The target is a PE domain-containing protein from Actinomycetes.

Target sequence: MGSPGRGYALDPAEFDRLKATLKAAGEALGLRDFRAKASLEGSLTVQSVSPHENIEETVDEVIRALTKFVDQDYAQASRAVQDFINRVHSTIETAIDGVHRTQQEYLEAEKLVGDGLRRVYPE

Starting binder sequence: NEKDELSKKIMKELKRLLAKIFLDKMDNQIERRIKEKGLSEGKAKYMKKKQKIIEEIMLKKVDED

Computed backbone of the complex, before any changes:
């Protein structure tokens, strides 16, 4: 079933490569500025070319509702996309931390085995 | 470089998707409100003109880096 000894499948250097690969994946993903790059904030103010003094309150109300719909719902959706991207980044960081902790446990276990062998087989 | 190009492509596709969703929603909202408020042909035309301006702004934002 397993090999003799500790029975692990990864050599210690593979932990470093795995952490580096995860870090590179996070950097390649990017998109931390999606919300800023997708923002329409301030962009809709140029749609009012000339105030029409006789515009009925009903027409003005509809225009305000459209502007509010775009500003609020679009911004909310853009934020949700950014929140998802940020969660992916956080998941990658958690995985890197987990690999790191596993690496430290392996190094401590290897040290204890080595110290035990030296006590049993003194020079 | 190829990693940067992939990230830029994903950014642009996400912005295109978001723009399409909200342009479709806005079109439906305008038609519904014209009917609900009983807007005249002139007022409805004015609303459609504003819709086109918003559409142009959103599509320009999609093409920005």
């Amino acid at each position: 079933m397993g090999s003799p000894g500790r029975g692990y499948a990864l050599d210690p250097a593979e932990f470093d490569r795995l952490k580096a690969t995860l870090k590179a994946a996070g950097e390649a993903l990017g998109l931390r500025d999606f919300r800023a790059k997708a923002s329409l904030e301030g962009s809709l103010t140029v749609q009012s070319v000339s105030p029409h003094e006789n515009i009925e309150e009903t027409v003005d109300e509809v225009i305000r509702a459209l502007t509010k719909f775009v500003d609020q719902d679009y911004a909310q959706a853009s934020r949700a996309v950014q929140d998802f991207i940020n969660r992916v980044h956080s998941t990658i960081e958690t995985a890197i931390d987990g690999v790191h902790r596993t690496q430290q446990e392996y190094l401590e276990a290897e040290k204890l085995v080595g110290d035990g062998l030296r006590r049993v087989y003194p020079e | 470089n190829e990693k940067d190009e992939l990230s830029k492509k994903i950014m642009k596709e996400l912005k295109r998707l978001l723009a399409k969703i909200f342009l479709d929603k806005m079109d439906n909202q305008i038609e519904r409100r014209i009917k609900e408020k009983g807007l005249s042909e002139g007022k409805a035309k004015y609303m459609k003109k504003k819709q086109k301006i918003i559409e142009e702004i959103m599509l320009k934002k999609v093409d920005e880096d």

All structures and binding effects here are model predictions, and experiments might show something different.

The first candidate is K15D/L18E/K37R. On the binder's first helix, Lys15 touches the target's Phe34, Lys37 and Ala38, Leu18 lies against its Phe34, Tyr74 and Ser78, and the binder's own Lys37 pairs with target Glu61. The candidate ranks far worse than the starting design, which remains the baseline. No reliable pose emerges, but acidic side chains may be costly to bury against aromatic rings.

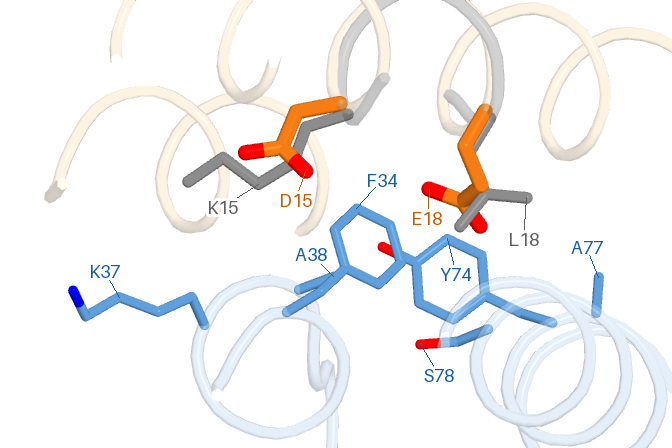
L18E and K15D are overlaid on the earlier pose near target Phe34, Lys37 and Tyr74, with old side chains gray, new ones orange and target residues blue. These views use one predicted model apiece and draw its polar contacts as dashes; a bond that most other predictions lack is treated as absent in the text.

F22W/K25Y changes binder Phe22, which rests on target Phe69, Asp73, Tyr74 and Ala77, and binder Lys25, which also meets Phe69. This ranks worse. Tyr25 keeps that contact, while Trp22 trades target Asp73 and Ala77 for Leu44 and Val70, suggesting that the larger ring cannot settle in the same place.

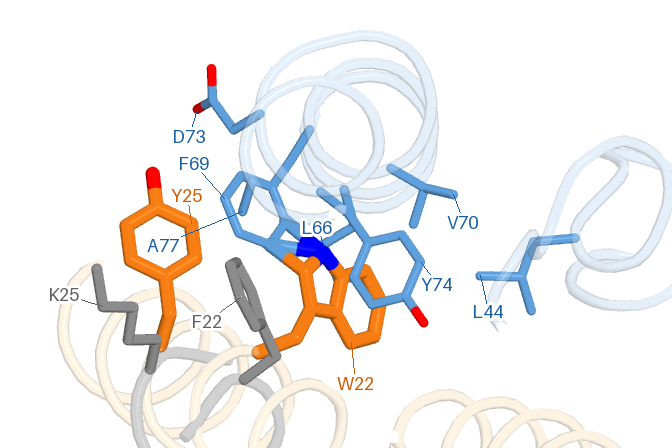
F22W and K25Y are shown with target Leu44, Phe69, Val70 and Tyr74.

L18Y/K37Y puts tyrosines in place of the leucine on target Phe34 and Tyr74 and the lysine paired with target Glu61. It ranks worse than the baseline. Tyr18 leaves its old partners for target Val81, and Tyr37 offers Glu61 a hydrogen bond instead of a salt bridge. Either change could be responsible.

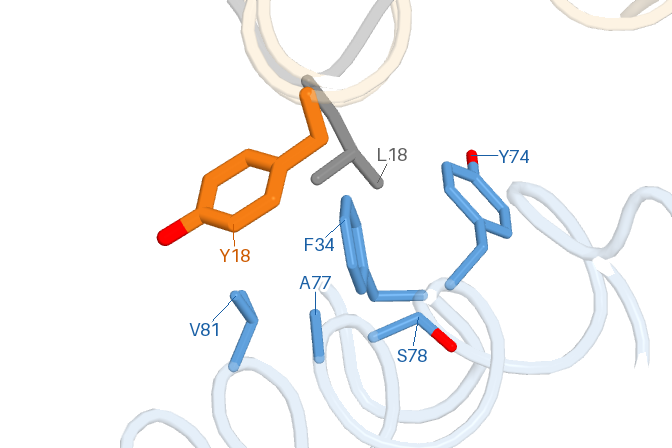
L18Y is shown among target Phe34, Tyr74, Ser78 and Val81.

In Q29M/L39Q/K61R, binder Gln29 and Leu39 start out only grazing the target, whereas Lys61, on the second helix, contacts target Ala38 and Leu40 and hydrogen-bonds to the Ser39 backbone. The result ranks far worse. With no dependable pose, contacts cannot explain the drop.

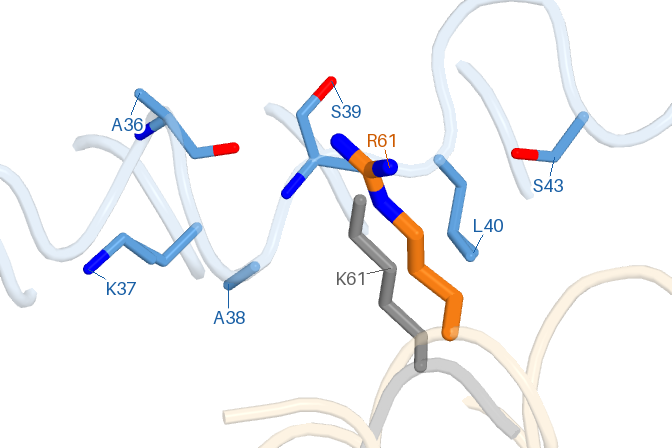
K61R is overlaid on the earlier pose beside target Ala38, Ser39 and Leu40.

K3R/L18F/F22I alters binder Lys3, a loop residue against target Ala28, along with Leu18 and Phe22, which both meet target Tyr74. It ranks worse, and its placement on the target is uncertain. All the side chains exchanged at 18 and 22 are hydrophobic, so shape may matter there.

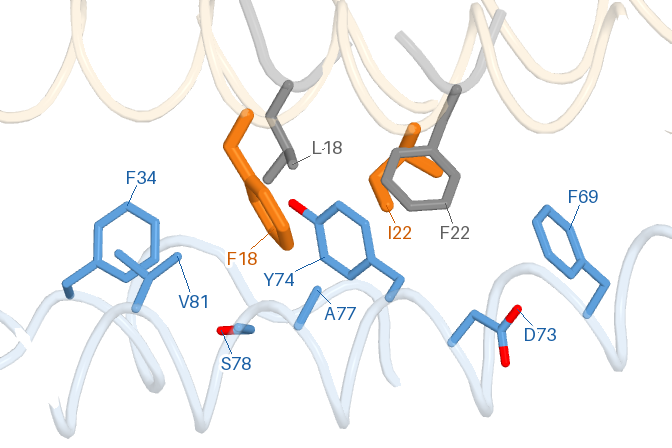
L18F and F22I appear with target Phe34, Phe69 and Tyr74.

K25I/L39F/M47W replaces the lysine on target Phe69, the loop leucine skimming target Thr58 and the methionine on target Val62. The ranking is about the same, and the baseline stays. Ile25 and Trp47 keep those partners, while Phe39 finds no lasting one. Any benefit from added hydrophobic surface may be offset by binder Lys43 losing its salt bridge to target Glu56.

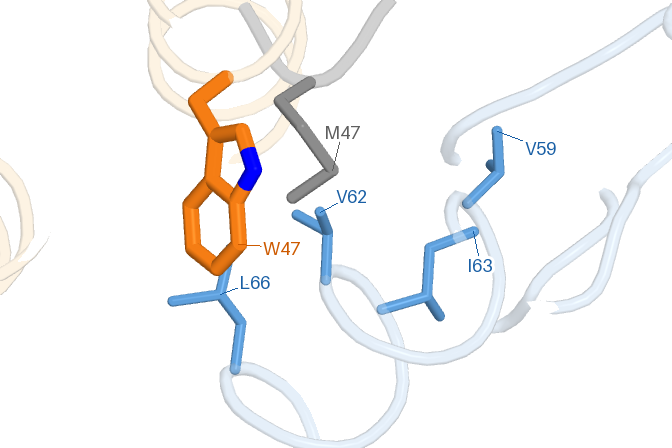
M47W is shown beside target Val59, Val62, Ile63 and Leu66.

L39A/Y46F/I57M changes that loop leucine, binder Tyr46 on target Val59 and Ile63, and binder Ile57 on target Ser43 and Leu44. This candidate ranks worse. Ala39 makes no stable contact, Phe46 keeps the tyrosine's partners, and Met57 meets target Leu44 and Ser48. These modest shifts reveal no clear cause.

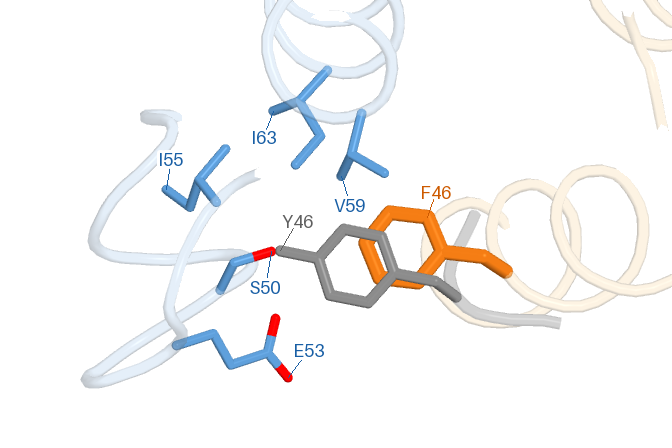
Y46F appears with target Ile55, Val59 and Ile63.

F22Q/Q29M replaces the ring lying on target Phe69, Asp73, Tyr74 and Ala77, and the glutamine just brushing target Leu66 and Phe69. It ranks better, and both mutations enter the baseline. Gln22 keeps the ring's partners except Asp73, Met29 settles on target Ala65, Leu66 and Phe69, and binder Met26 also reaches Leu66. Fuller coverage of this hydrophobic patch is a plausible reason, although neither mutation is tested alone and Q29M also appeared in a far worse candidate.

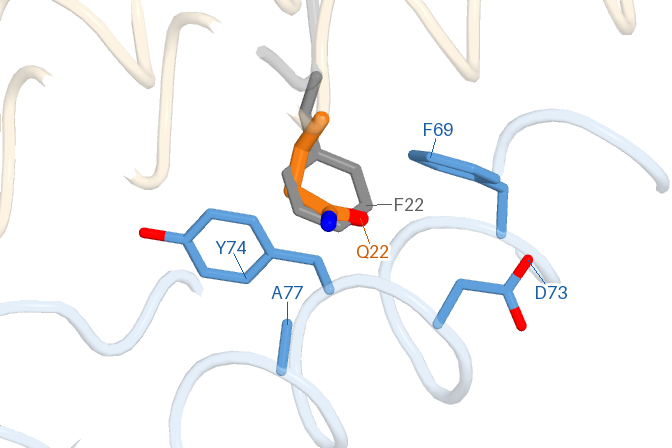
F22Q is shown with target Phe69, Asp73, Tyr74 and Ala77.

S7D/L39F/D65E changes binder Ser7, which hydrogen-bonds to the backbone of target Leu29, and two loop residues in marginal contact. Against the new baseline, it ranks worse. Phe39 reaches target Val59 and Glu65 has no consistent partner, while Asp7 loses the hydrogen bond. That may matter, since a charged aspartate cannot donate one as a serine hydroxyl can.

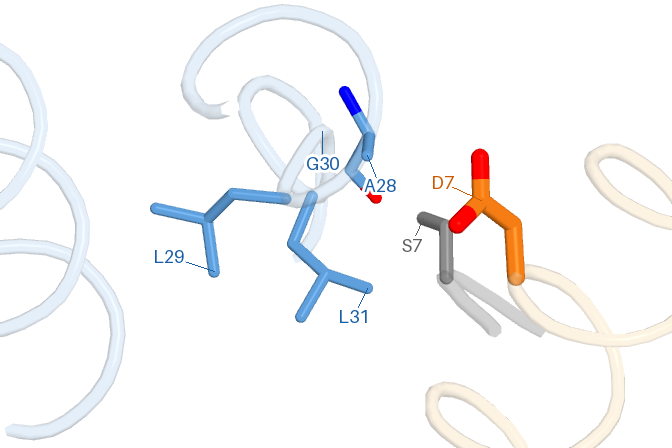
S7D appears beside target Ala28, Leu29 and Leu31.

K3E/K43Q/M47A replaces the lysine on target Ala28, the lysine salt-bridged to target Glu56, and the methionine now lying on target Val59, Val62 and Ile63. The combination ranks better and becomes the baseline. Glu3 still touches Ala28, Gln43 hydrogen-bonds to Glu56, and Ala47 scarcely reaches the surface. Binder Leu39 now nestles against target Thr58, Val59 and Val62, so a smaller residue at 47 may let the loop approach.

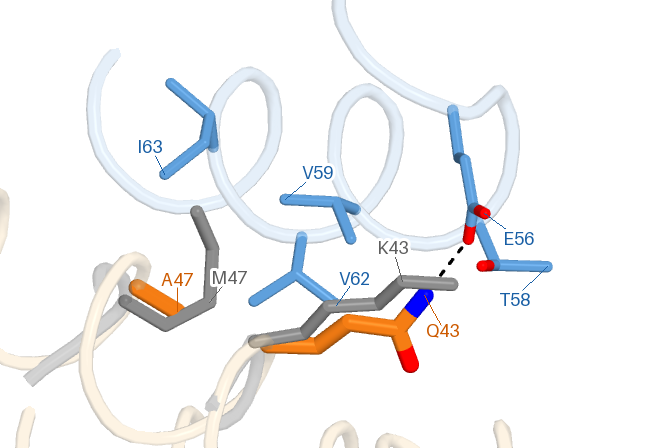
K43Q and M47A are shown with target Glu56, Val59, Val62 and Ile63.

D4S/M26Q/I53K changes binder Met26, which covers target Leu66 and Phe69, and two residues currently without stable contacts. It ranks worse. Ser4 gains a hydrogen bond to the target's Ala28 backbone and Lys53 only grazes target Gln47, while Gln26 trades target Phe69 for Val70. Binder Gln22 and Met29 lose contacts too, so the polar replacement may unsettle its neighbors.

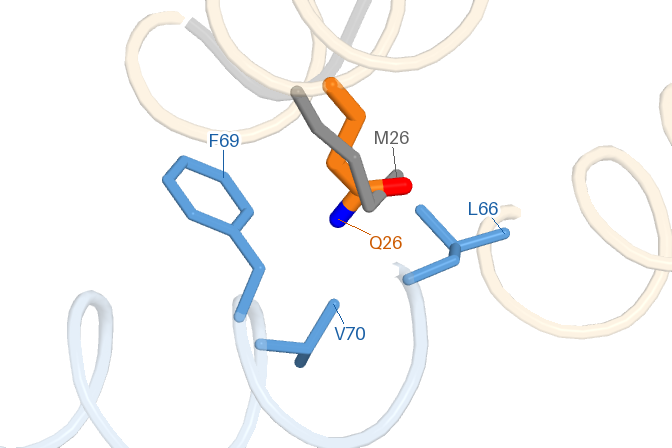
M26Q appears with target Leu66, Phe69 and Val70.

A19V/M26Q/Q51L mutates the same methionine together with binder Ala19, which has no regular partner, and Gln51, which touches target Leu66. This ranks far worse. Val19 just reaches target Tyr74, and neither Gln26 nor Leu51 holds Leu66. Losing contact with that leucine from both helices may explain the size of the drop.

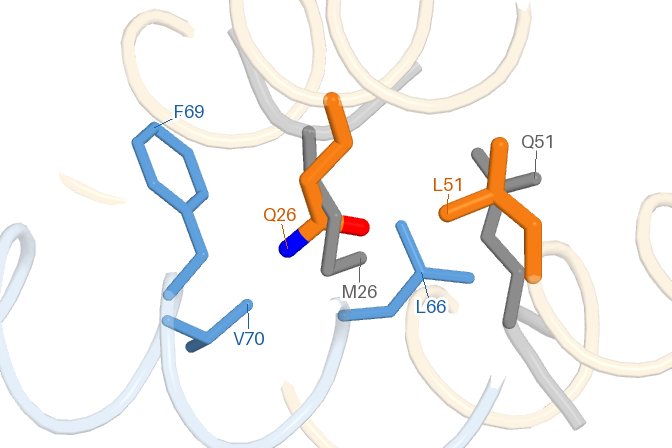
M26Q and Q51L are shown around target Leu66, Phe69 and Val70.

D4S/A19V/K50S changes the binder's unengaged Asp4 and Ala19, plus Lys50, which leans on target Ile63. The candidate ranks better, and all three mutations carry forward. Ser50 keeps Ile63 and hydrogen-bonds to the backbone of target Val49, Ser4 does likewise with target Ala28, and Val19 remains peripheral. Short hydroxyl side chains seem to suit these accessible stretches of backbone, though the credit cannot be divided.

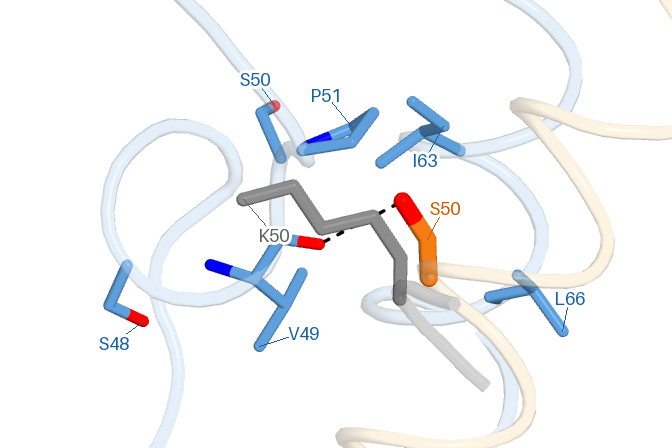
K50S appears beside target Val49, Pro51 and Ile63.

L23I/M26Q/R33I alters a leucine with no steady partner, the methionine on target Leu66 and Phe69, and the arginine on target Val62 and Ala65. It ranks about level with the baseline and is not kept. Ile23 stays unengaged and Ile33 retains Val62. Here Gln26 touches target Phe69 and Val70 and hydrogen-bonds to the Leu66 backbone, perhaps compensating for the cost of burying its amide.

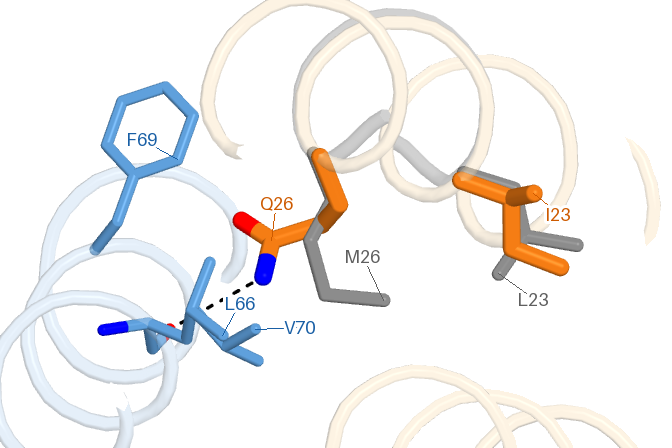
M26Q and L23I are shown with target Leu66, Phe69 and Val70.

M26Q/R33I/S50K repeats two of those mutations and restores lysine in place of the serine bonded to target Val49. It ranks far worse. Lys50 loses that backbone bond, though it gains a hydrogen bond to target Ser50 and a salt bridge with target Glu53, and Gln26 now touches only target Val70. The contrast with the preceding candidate points toward serine at binder position 50, but the two also differ at 23. New polar contacts need not improve predicted binding.

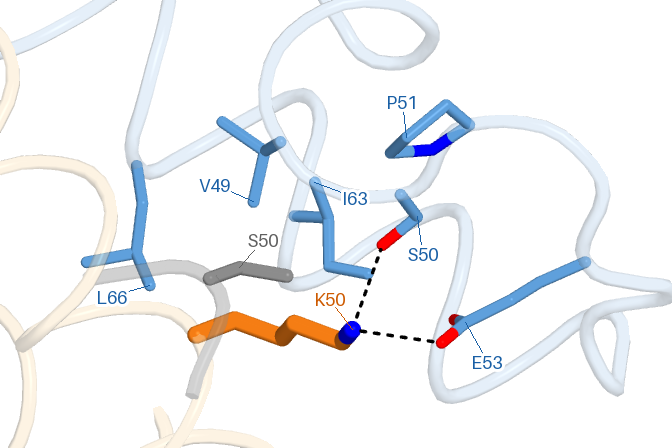
S50K appears among target Val49, Ser50, Glu53 and Ile63.

L18V/M29F/I57V changes the leucine on target Phe34, Tyr74, Ala77 and Ser78, the methionine on target Ala65, Leu66 and Phe69, and the isoleucine on target Leu44. Its rank is essentially unchanged, so the baseline stands. Phe29 and Val57 keep the same partners, while Val18 holds only Tyr74 and Ala77. These hydrophobic exchanges appear tolerated, at least together.

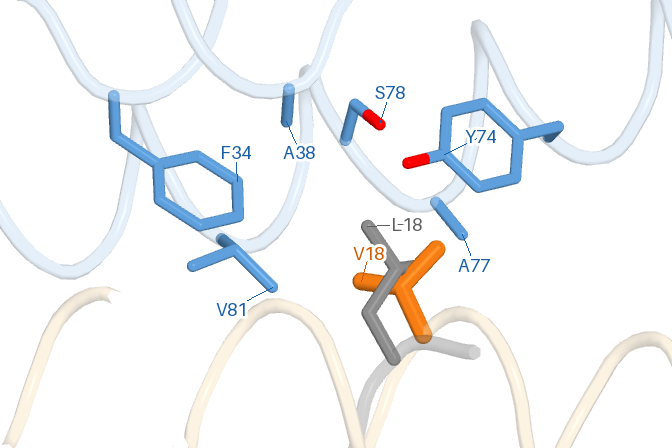
L18V is shown with target Phe34, Tyr74, Ala77 and Ser78.

The best design overall is the baseline reached with D4S/A19V/K50S. It carries K3E/D4S/A19V/F22Q/Q29M/K43Q/M47A/K50S, ranks far better than the start and has a confidently predicted interface.

Final binder sequence: NEESELSKKIMKELKRLLVKIQLDKMDNMIERRIKEKGLSEGQAKYAKKSQKIIEEIMLKKVDED

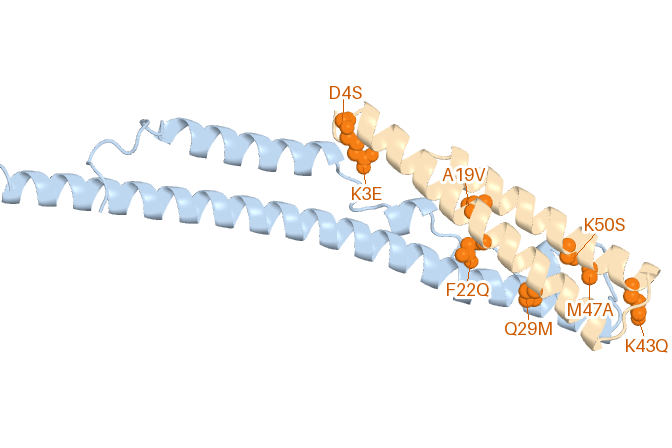
The final complex shows the target in pale blue, the binder in pale orange and the side chains that differ from the start as orange spheres.

The predictions favor a binder whose two helices cover the target's hydrophobic surface. On the first helix, Ile10, Met11, Leu14 and Leu18 span target Leu31, Phe34 and Tyr74, and position 18 seems to prefer an aliphatic side chain. Glutamine at 22 works alongside methionine at 26 and a large hydrophobic residue at 29, the latter two covering target Leu66 and Phe69. The connecting loop's Leu39 meets target Thr58 and Val62, apparently helped by a small residue at 47. On the second helix, Gln51, Ile54, Ile57 and Met58 cover target Leu66, Leu44 and Leu40.

Around that core, the favored design has serines at 4, 7 and 50 and lysine at 61 hydrogen-bonding to the target's backbone, with binder Lys37 and Gln43 engaging target Glu61 and Glu56. The predictions lean against acids at binder positions 7, 15 and 18, aromatic rings at 18, tryptophan or isoleucine at 22, a return to lysine at 50, and glutamine at 26, which at best appears in a candidate of unchanged rank. Because every candidate combines mutations, each of these preferences remains an inference.